The starting design was a nanobody that sat across the helices and an adjoining loop of its target, the control of competence regulator ComK (YlbF/YmcA) from Seinonella peptonophila.

Target sequence: MKSITLRITGDQERIAFQCLHLRKESLEVKLKEKSAAHQSMIRYEIKLINQLLIQLMGSEAQYDPMLL

Starting design: EVQLLESGGGLVQAGDSLRLSCAASGRTDSVKTMGWFRQAPGKEREFVAAILLKFEVPYYADSVKGRFTISRDNAKNTVYLQMNSLKPEDTAIYYCAASEQYNEDTVKQESTFDYWGQGTQVTVSS

Modelled complex:
Amino acid sequence: MKSITLRITGDQERIAFQCLHLRKESLEVKLKEKSAAHQSMIRYEIKLINQLLIQLMGSEAQYDPMLL
Amino acid sequence: EVQLLESGGGLVQAGDSLRLSCAASGRTDSVKTMGWFRQAPGKEREFVAAILLKFEVPYYADSVKGRFTISRDNAKNTVYLQMNSLKPEDTAIYYCAASEQYNEDTVKQESTFDYWGQGTQVTVSS
């Protein structure tokens, strides 16, 4: 498994969070419109986004463990 | 501890606008999320809007999306709720709430908020 570490500033953190959040909201709308097969792929992408958002929030994140 | 003080409630007519304010004082550096809940007579308190302060990301209940805007003051731990196109069903006591954590996916759950204001009445007549 390969991992990377990013060094980002406060503005970059805010922008990254906002972009991921917007993508997640768009995907949640698509979930309501798509077939079961497409929904599975969309749910997987949302799960990955949640993992990134939780990392951006750090130790102060309040989240449902089932999102992981 | 953190204290929350709401202001800006009142009586308005349907279609009017109103802006609520919530000022946080005390240990405000620990506050990460601020938001608004409301309770109409005979109903359970429901989520209205919240904002993740650092990330400036807002969340809205479906019933207010497009009509209400939550925002923050850059220099202070103060949030605003701009309420446009008000309807009689928006009539409620509006409560400011705050959390020491980022309530991203749990923002609609009032149990995840640590501090609460005393509420301000908003009444929308037809």

With each chain numbered sequentially, the binder's CDR2 lay along the target helix bearing Glu13, Phe17 and His21. CDR3 crossed target Met57 and followed the loop from Glu60 onward, which CDR1 also touched. All structures and shifts in binding described here were computed by a predictive model, not measured.

## Candidate 1: Y102G and E104R

In CDR3, Tyr102 rested against target Met57 and Glu60, while Glu104 formed a salt bridge with target Lys24. With Y102G and E104R together, affinity was expected to fall sharply. No reliable binding arrangement emerged. Losing the ring, loosening the backbone and reversing the charge could each have contributed.

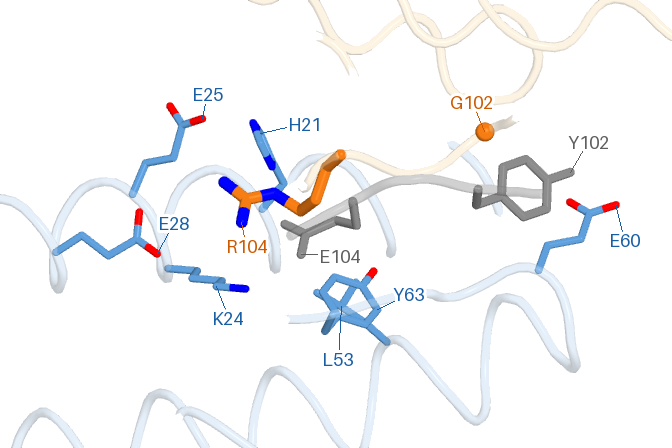
Y102G and E104R near target Lys24, Glu60 and Tyr63, with old side chains gray, new ones orange and target residues blue. In every panel, a dashed line is a polar contact in that particular model; a bond that most other predictions lack is treated as absent in the text.

## Candidate 2: Y102L

Binder Tyr102 also made backbone-to-backbone hydrogen bonds with target Glu60 and Gln62. The Y102L change seemed to hurt predicted binding. Leucine still touched target Met57 and Glu60, but those bonds disappeared, suggesting that the ring helped align CDR3 with the target loop.

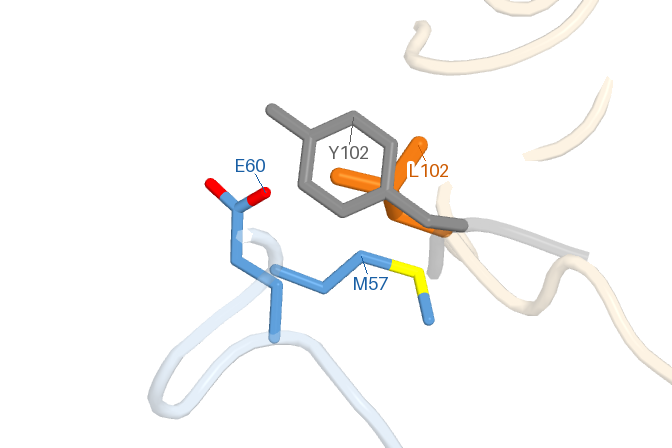
Y102L beside target Met57 and Glu60.

## Candidate 3: L52F and F55V

In CDR2, Leu52 and Phe55 shared target Phe17, and Phe55 also reached target Glu13 and Met57. The L52F and F55V changes were predicted to hurt binding badly. The nanobody could not be placed with confidence, so a ring at 52 apparently could not replace the one removed at 55.

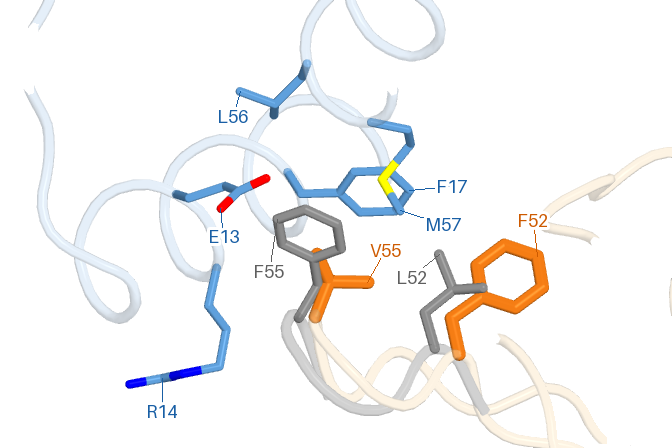
L52F and F55V near target Glu13, Phe17 and Met57.

## Candidate 4: F55L

Here binder Phe55 alone gave up its ring against target Phe17 and Met57. For the F55L variant, computed binding strength shrank greatly, and no dependable complex emerged. Since leucine is also hydrophobic, the site probably depended on the size and flat face of phenylalanine.

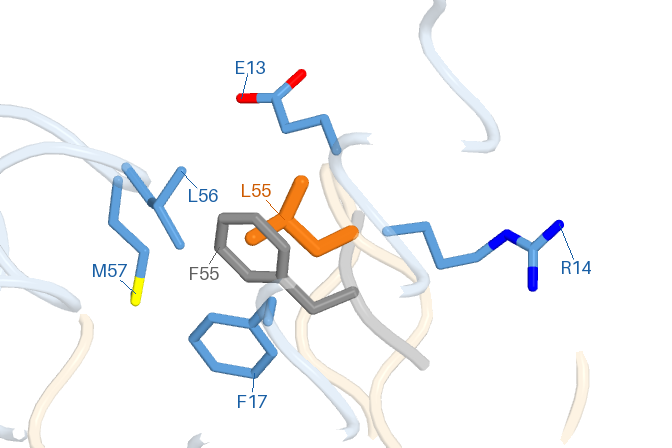
F55L near target Glu13, Phe17 and Met57.

## Candidate 5: K32W

Lys32 in CDR1 lay against target Glu60. With K32W, affinity was expected to drop steeply. Tryptophan kept that contact, but the nanobody shifted and its Tyr102 lost the backbone bond to Glu60. The rigid indole may have been too bulky for a place that suited a flexible, positive side chain.

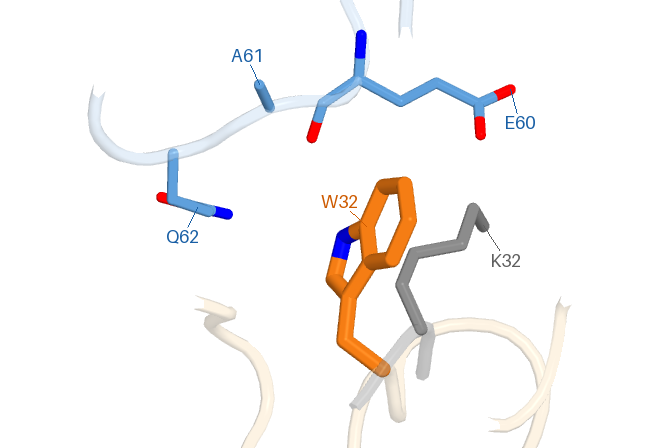
K32W beside target Glu60, Ala61 and Gln62.

## Candidate 6: E104R

Binder Glu104 paired with target Lys24 and touched target Met57. On its own, E104R seemed to hurt modelled binding. Arginine hydrogen-bonded to target Asn50 and met target Leu53, but it brought positive charge close to Lys24, and repulsion plausibly outweighed those gains.

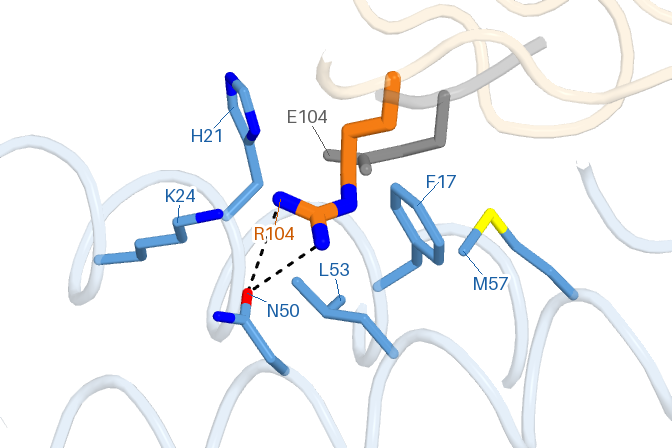
E104R among target Lys24, Asn50, Leu53 and Met57.

## Candidate 7: F55N

F55N put a small amide where binder Phe55 had met target Glu13, Phe17 and Met57. The change was predicted to hurt binding severely. It left the nanobody's position uncertain, probably because asparagine could not cover this largely nonpolar patch.

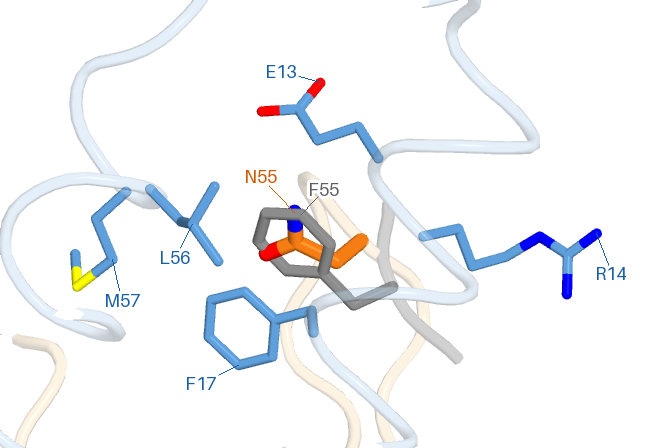
F55N near target Glu13, Phe17 and Met57.

## Candidate 8: K32R and K54M

Binder Lys32 touched target Glu60, and Lys54 in CDR2 formed a salt bridge with target Glu13. For the variant with K32R and K54M, predicted binding strength shrank greatly, with no trustworthy placement. Methionine could not supply the salt bridge, though the larger arginine may also have been costly.

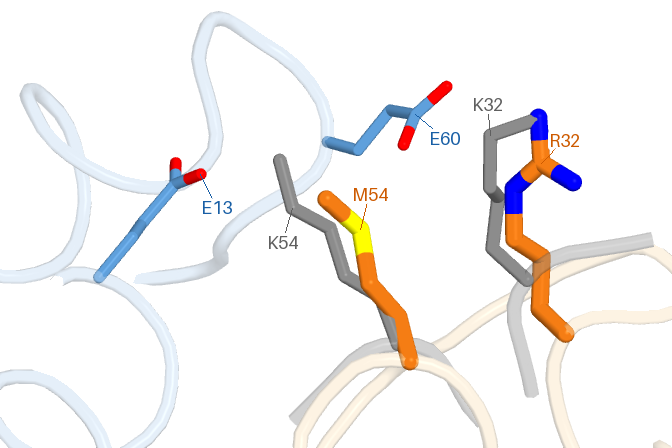
K32R and K54M with target Glu60 and Glu13.

## Candidate 9: E104L

Replacing binder Glu104 with leucine removed the charge that paired with target Lys24. With E104L, affinity was expected to increase, and this became the working design. Leucine nestled against target Asn50, Leu53, Ile54, Met57 and Tyr63, and its backbone bonded to that of target Gln62. Binder Asp105 also gained contact with target Asp64. Filling this mostly hydrophobic patch was apparently worth more than the salt bridge, whose partners must shed water to pair.

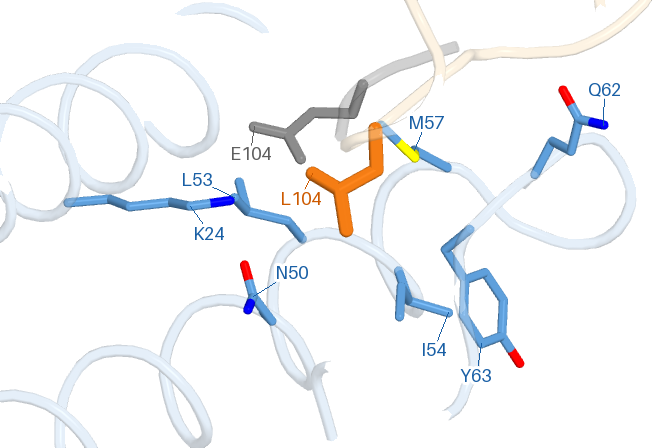
E104L among target Lys24, Leu53, Ile54, Met57 and Tyr63.

## Candidate 10: N103E and D105I

In CDR3, Asn103 only grazed target Met57 and Gln62. Binder Asp105 touched target Leu67 and bonded to the backbone of target Asp64, despite their like charges. N103E and D105I seemed to hurt predicted binding greatly. Glutamate met Gln62 and isoleucine kept Leu67, but the bond to Asp64 vanished, and binder Leu104 lost its hold on target Gln62 and Tyr63. Either change could have unsettled the loop.

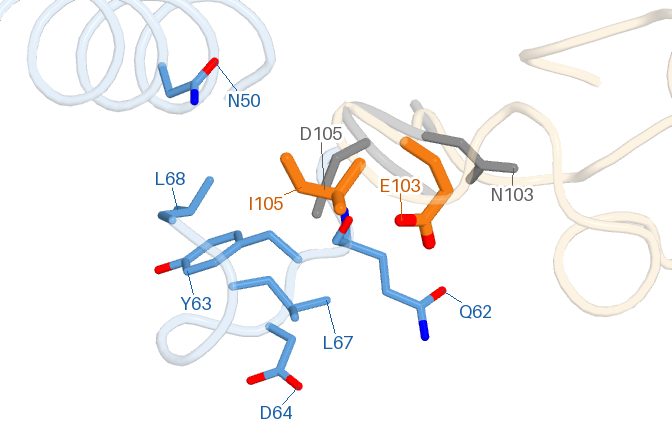
N103E and D105I near target Gln62, Asp64 and Leu67.

## Candidate 11: K54L and F55M

Binder Lys54 paired with target Glu13, while its neighbour Phe55 reached across to target Met57. K54L and F55M were predicted to hurt binding badly. Leucine lost the salt bridge and merely brushed target Arg14; methionine retained target Glu13 and Phe17 but not Met57. New CDR3 contacts, including a salt bridge from Asp105 to target Lys24, apparently could not compensate.

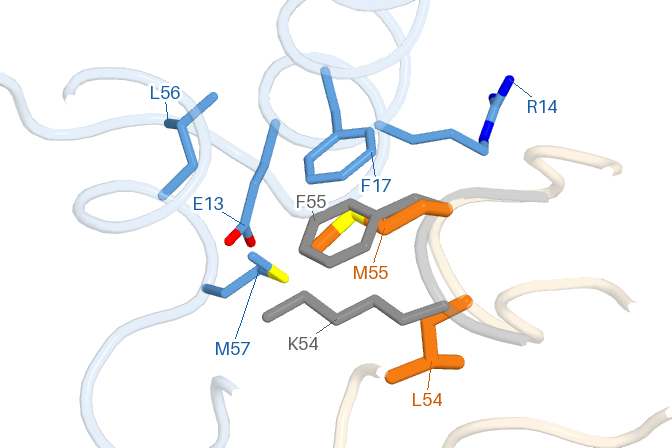
K54L and F55M near target Glu13, Arg14, Phe17 and Met57.

## Candidate 12: L52Y and D105Q

Binder Leu52 touched only target Phe17, and binder Asp105 sat near the like charge of target Asp64. For the variant with L52Y and D105Q, computed binding strength grew, and both joined E104L in the working design. Tyrosine spanned target Phe17 and Met57. Glutamine kept the bond to the Asp64 backbone and lay against target Tyr63 and Leu67, while binder Glu56 gained a salt bridge with target Arg14. Broader packing and relief of repulsion were both plausible causes, but could not be separated.

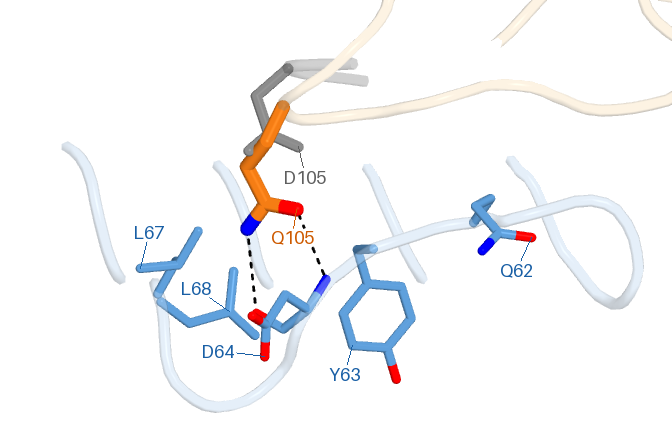
D105Q beside target Tyr63, Asp64 and Leu67.

## Candidate 13: F55A and V57L

Binder Phe55 and Val57 both met target Phe17, with Val57 also touching target Gln18 and His21. With F55A and V57L, affinity was expected to fall sharply. No convincing complex emerged. Earlier changes at 55 made the missing ring a likely cause, leaving the effect of V57L unknown.

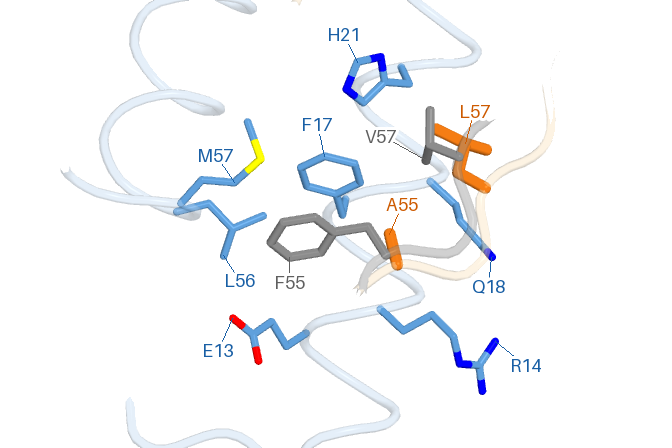
F55A and V57L near target Phe17, Gln18, His21 and Met57.

## Candidate 14: F55L and L104P

Binder Phe55 covered target Phe17 and Met57, while binder Leu104 met target Asn50, Ile54 and Tyr63 and bonded to the Gln62 backbone. F55L and L104P seemed to hurt modelled binding severely. The nanobody shifted, leaving leucine on target Arg14 and Phe17, and proline on target Leu53 and Ile54 with a backbone bond to Lys24. Proline lacks an amide hydrogen, which may explain why the Gln62 bond vanished, although F55L had been very damaging alone.

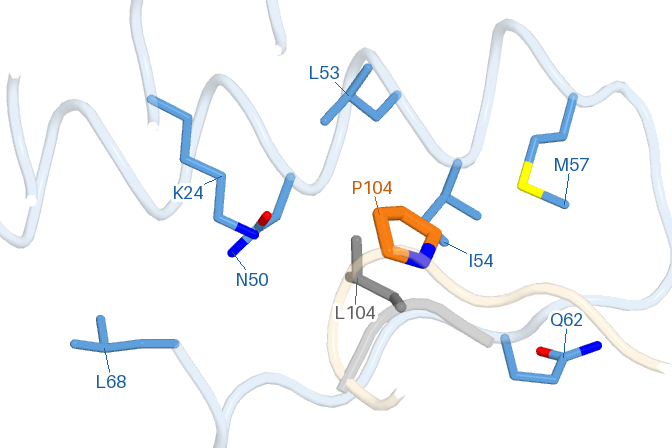
L104P near target Lys24, Leu53, Ile54 and Gln62.

## Candidate 15: Y59F and S99N

Tyr59 in CDR2 leaned on target His21, whereas Ser99 in CDR3 had no lasting contact with the target. Y59F and S99N were predicted to help binding, and both entered the working design. Phenylalanine still met His21, suggesting that the hydroxyl was dispensable, and asparagine found no regular partner on the target. The contacts did not explain the gain.

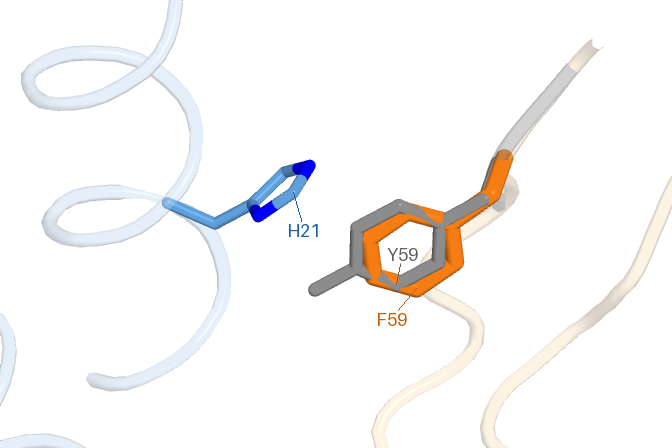
Y59F beside target His21.

## Candidate 16: Y102E

Binder Tyr102 still lay against target Met57 and Glu60. For the Y102E variant, predicted binding strength shrank greatly. Glutamate kept those contacts and the backbone bond to target Gln62, but lost the one to Glu60. In CDR2, Lys54 parted from target Glu13 and Phe55 from Met57. An acid probably fitted poorly between a nonpolar residue and another acid.

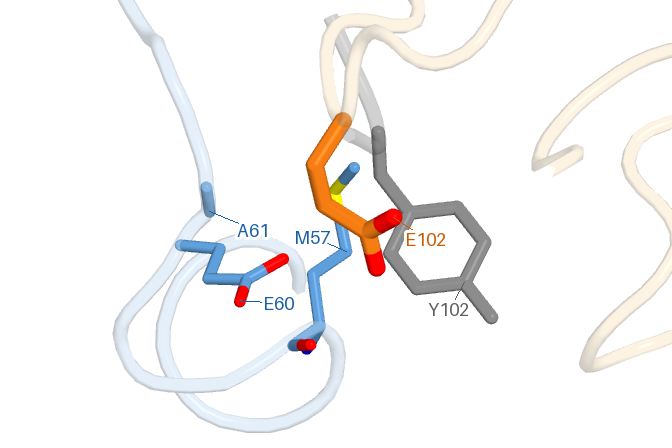
Y102E beside target Met57, Glu60 and Ala61.

## Candidate 17: N103S

Binder Asn103 by now hydrogen-bonded to target Gln62. With N103S, affinity was expected to stay about the same, and the working design kept asparagine. Serine also bonded to Gln62, suggesting that either small polar side chain could serve.

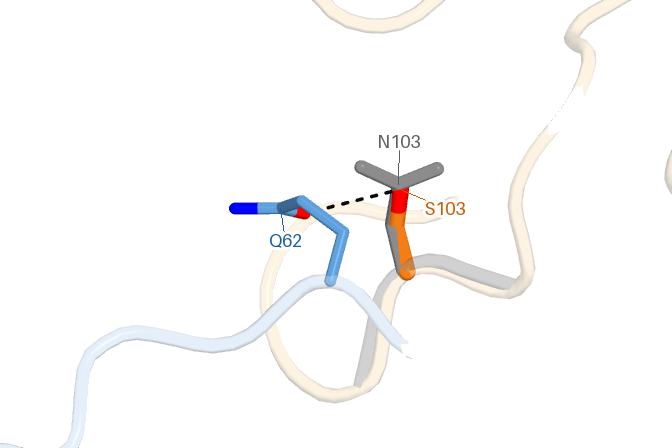
N103S beside target Gln62.

## The resulting design

The best design was candidate 15, carrying L52Y, Y59F, S99N, E104L and D105Q. It was predicted to bind far better than the starting design, with a confidently modelled interface.

Final design: EVQLLESGGGLVQAGDSLRLSCAASGRTDSVKTMGWFRQAPGKEREFVAAIYLKFEVPFYADSVKGRFTISRDNAKNTVYLQMNSLKPEDTAIYYCAANEQYNLQTVKQESTFDYWGQGTQVTVSS

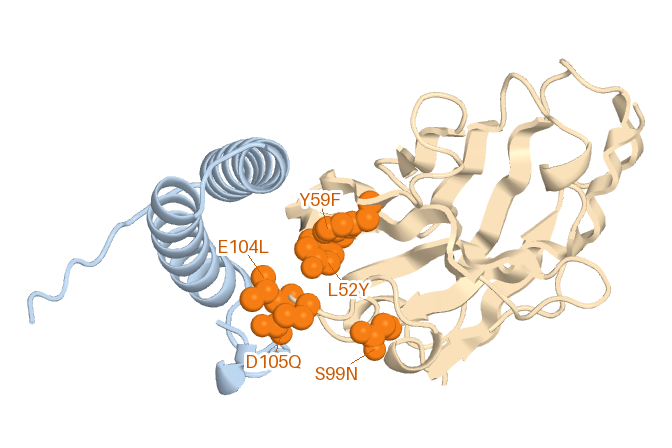
The whole final complex, with the target pale blue, the binder pale orange and side chains that differ from the start as orange spheres.

Along the target's helices, the predictions favored aromatic cover for Phe17 and Met57, above all from binder Phe55. Every candidate that replaced it fared far worse. Binder Tyr52 shared that patch, Val57 and Phe59 met target His21, and Lys54 paired with target Glu13.

Toward the target loop, they favored tyrosine at binder position 102 and hydrophobic leucine at 104, both with backbone hydrogen bonds to the target. Position 103 accepted either small polar residue tried, and neutral glutamine appeared to suit 105, though the changes at 52, 59, 99 and 105 were tested only in pairs. The predictions argued against removing the rings at 55 or 102, placing bulky tryptophan at 32, or setting like charges beside target Lys24 or Glu60.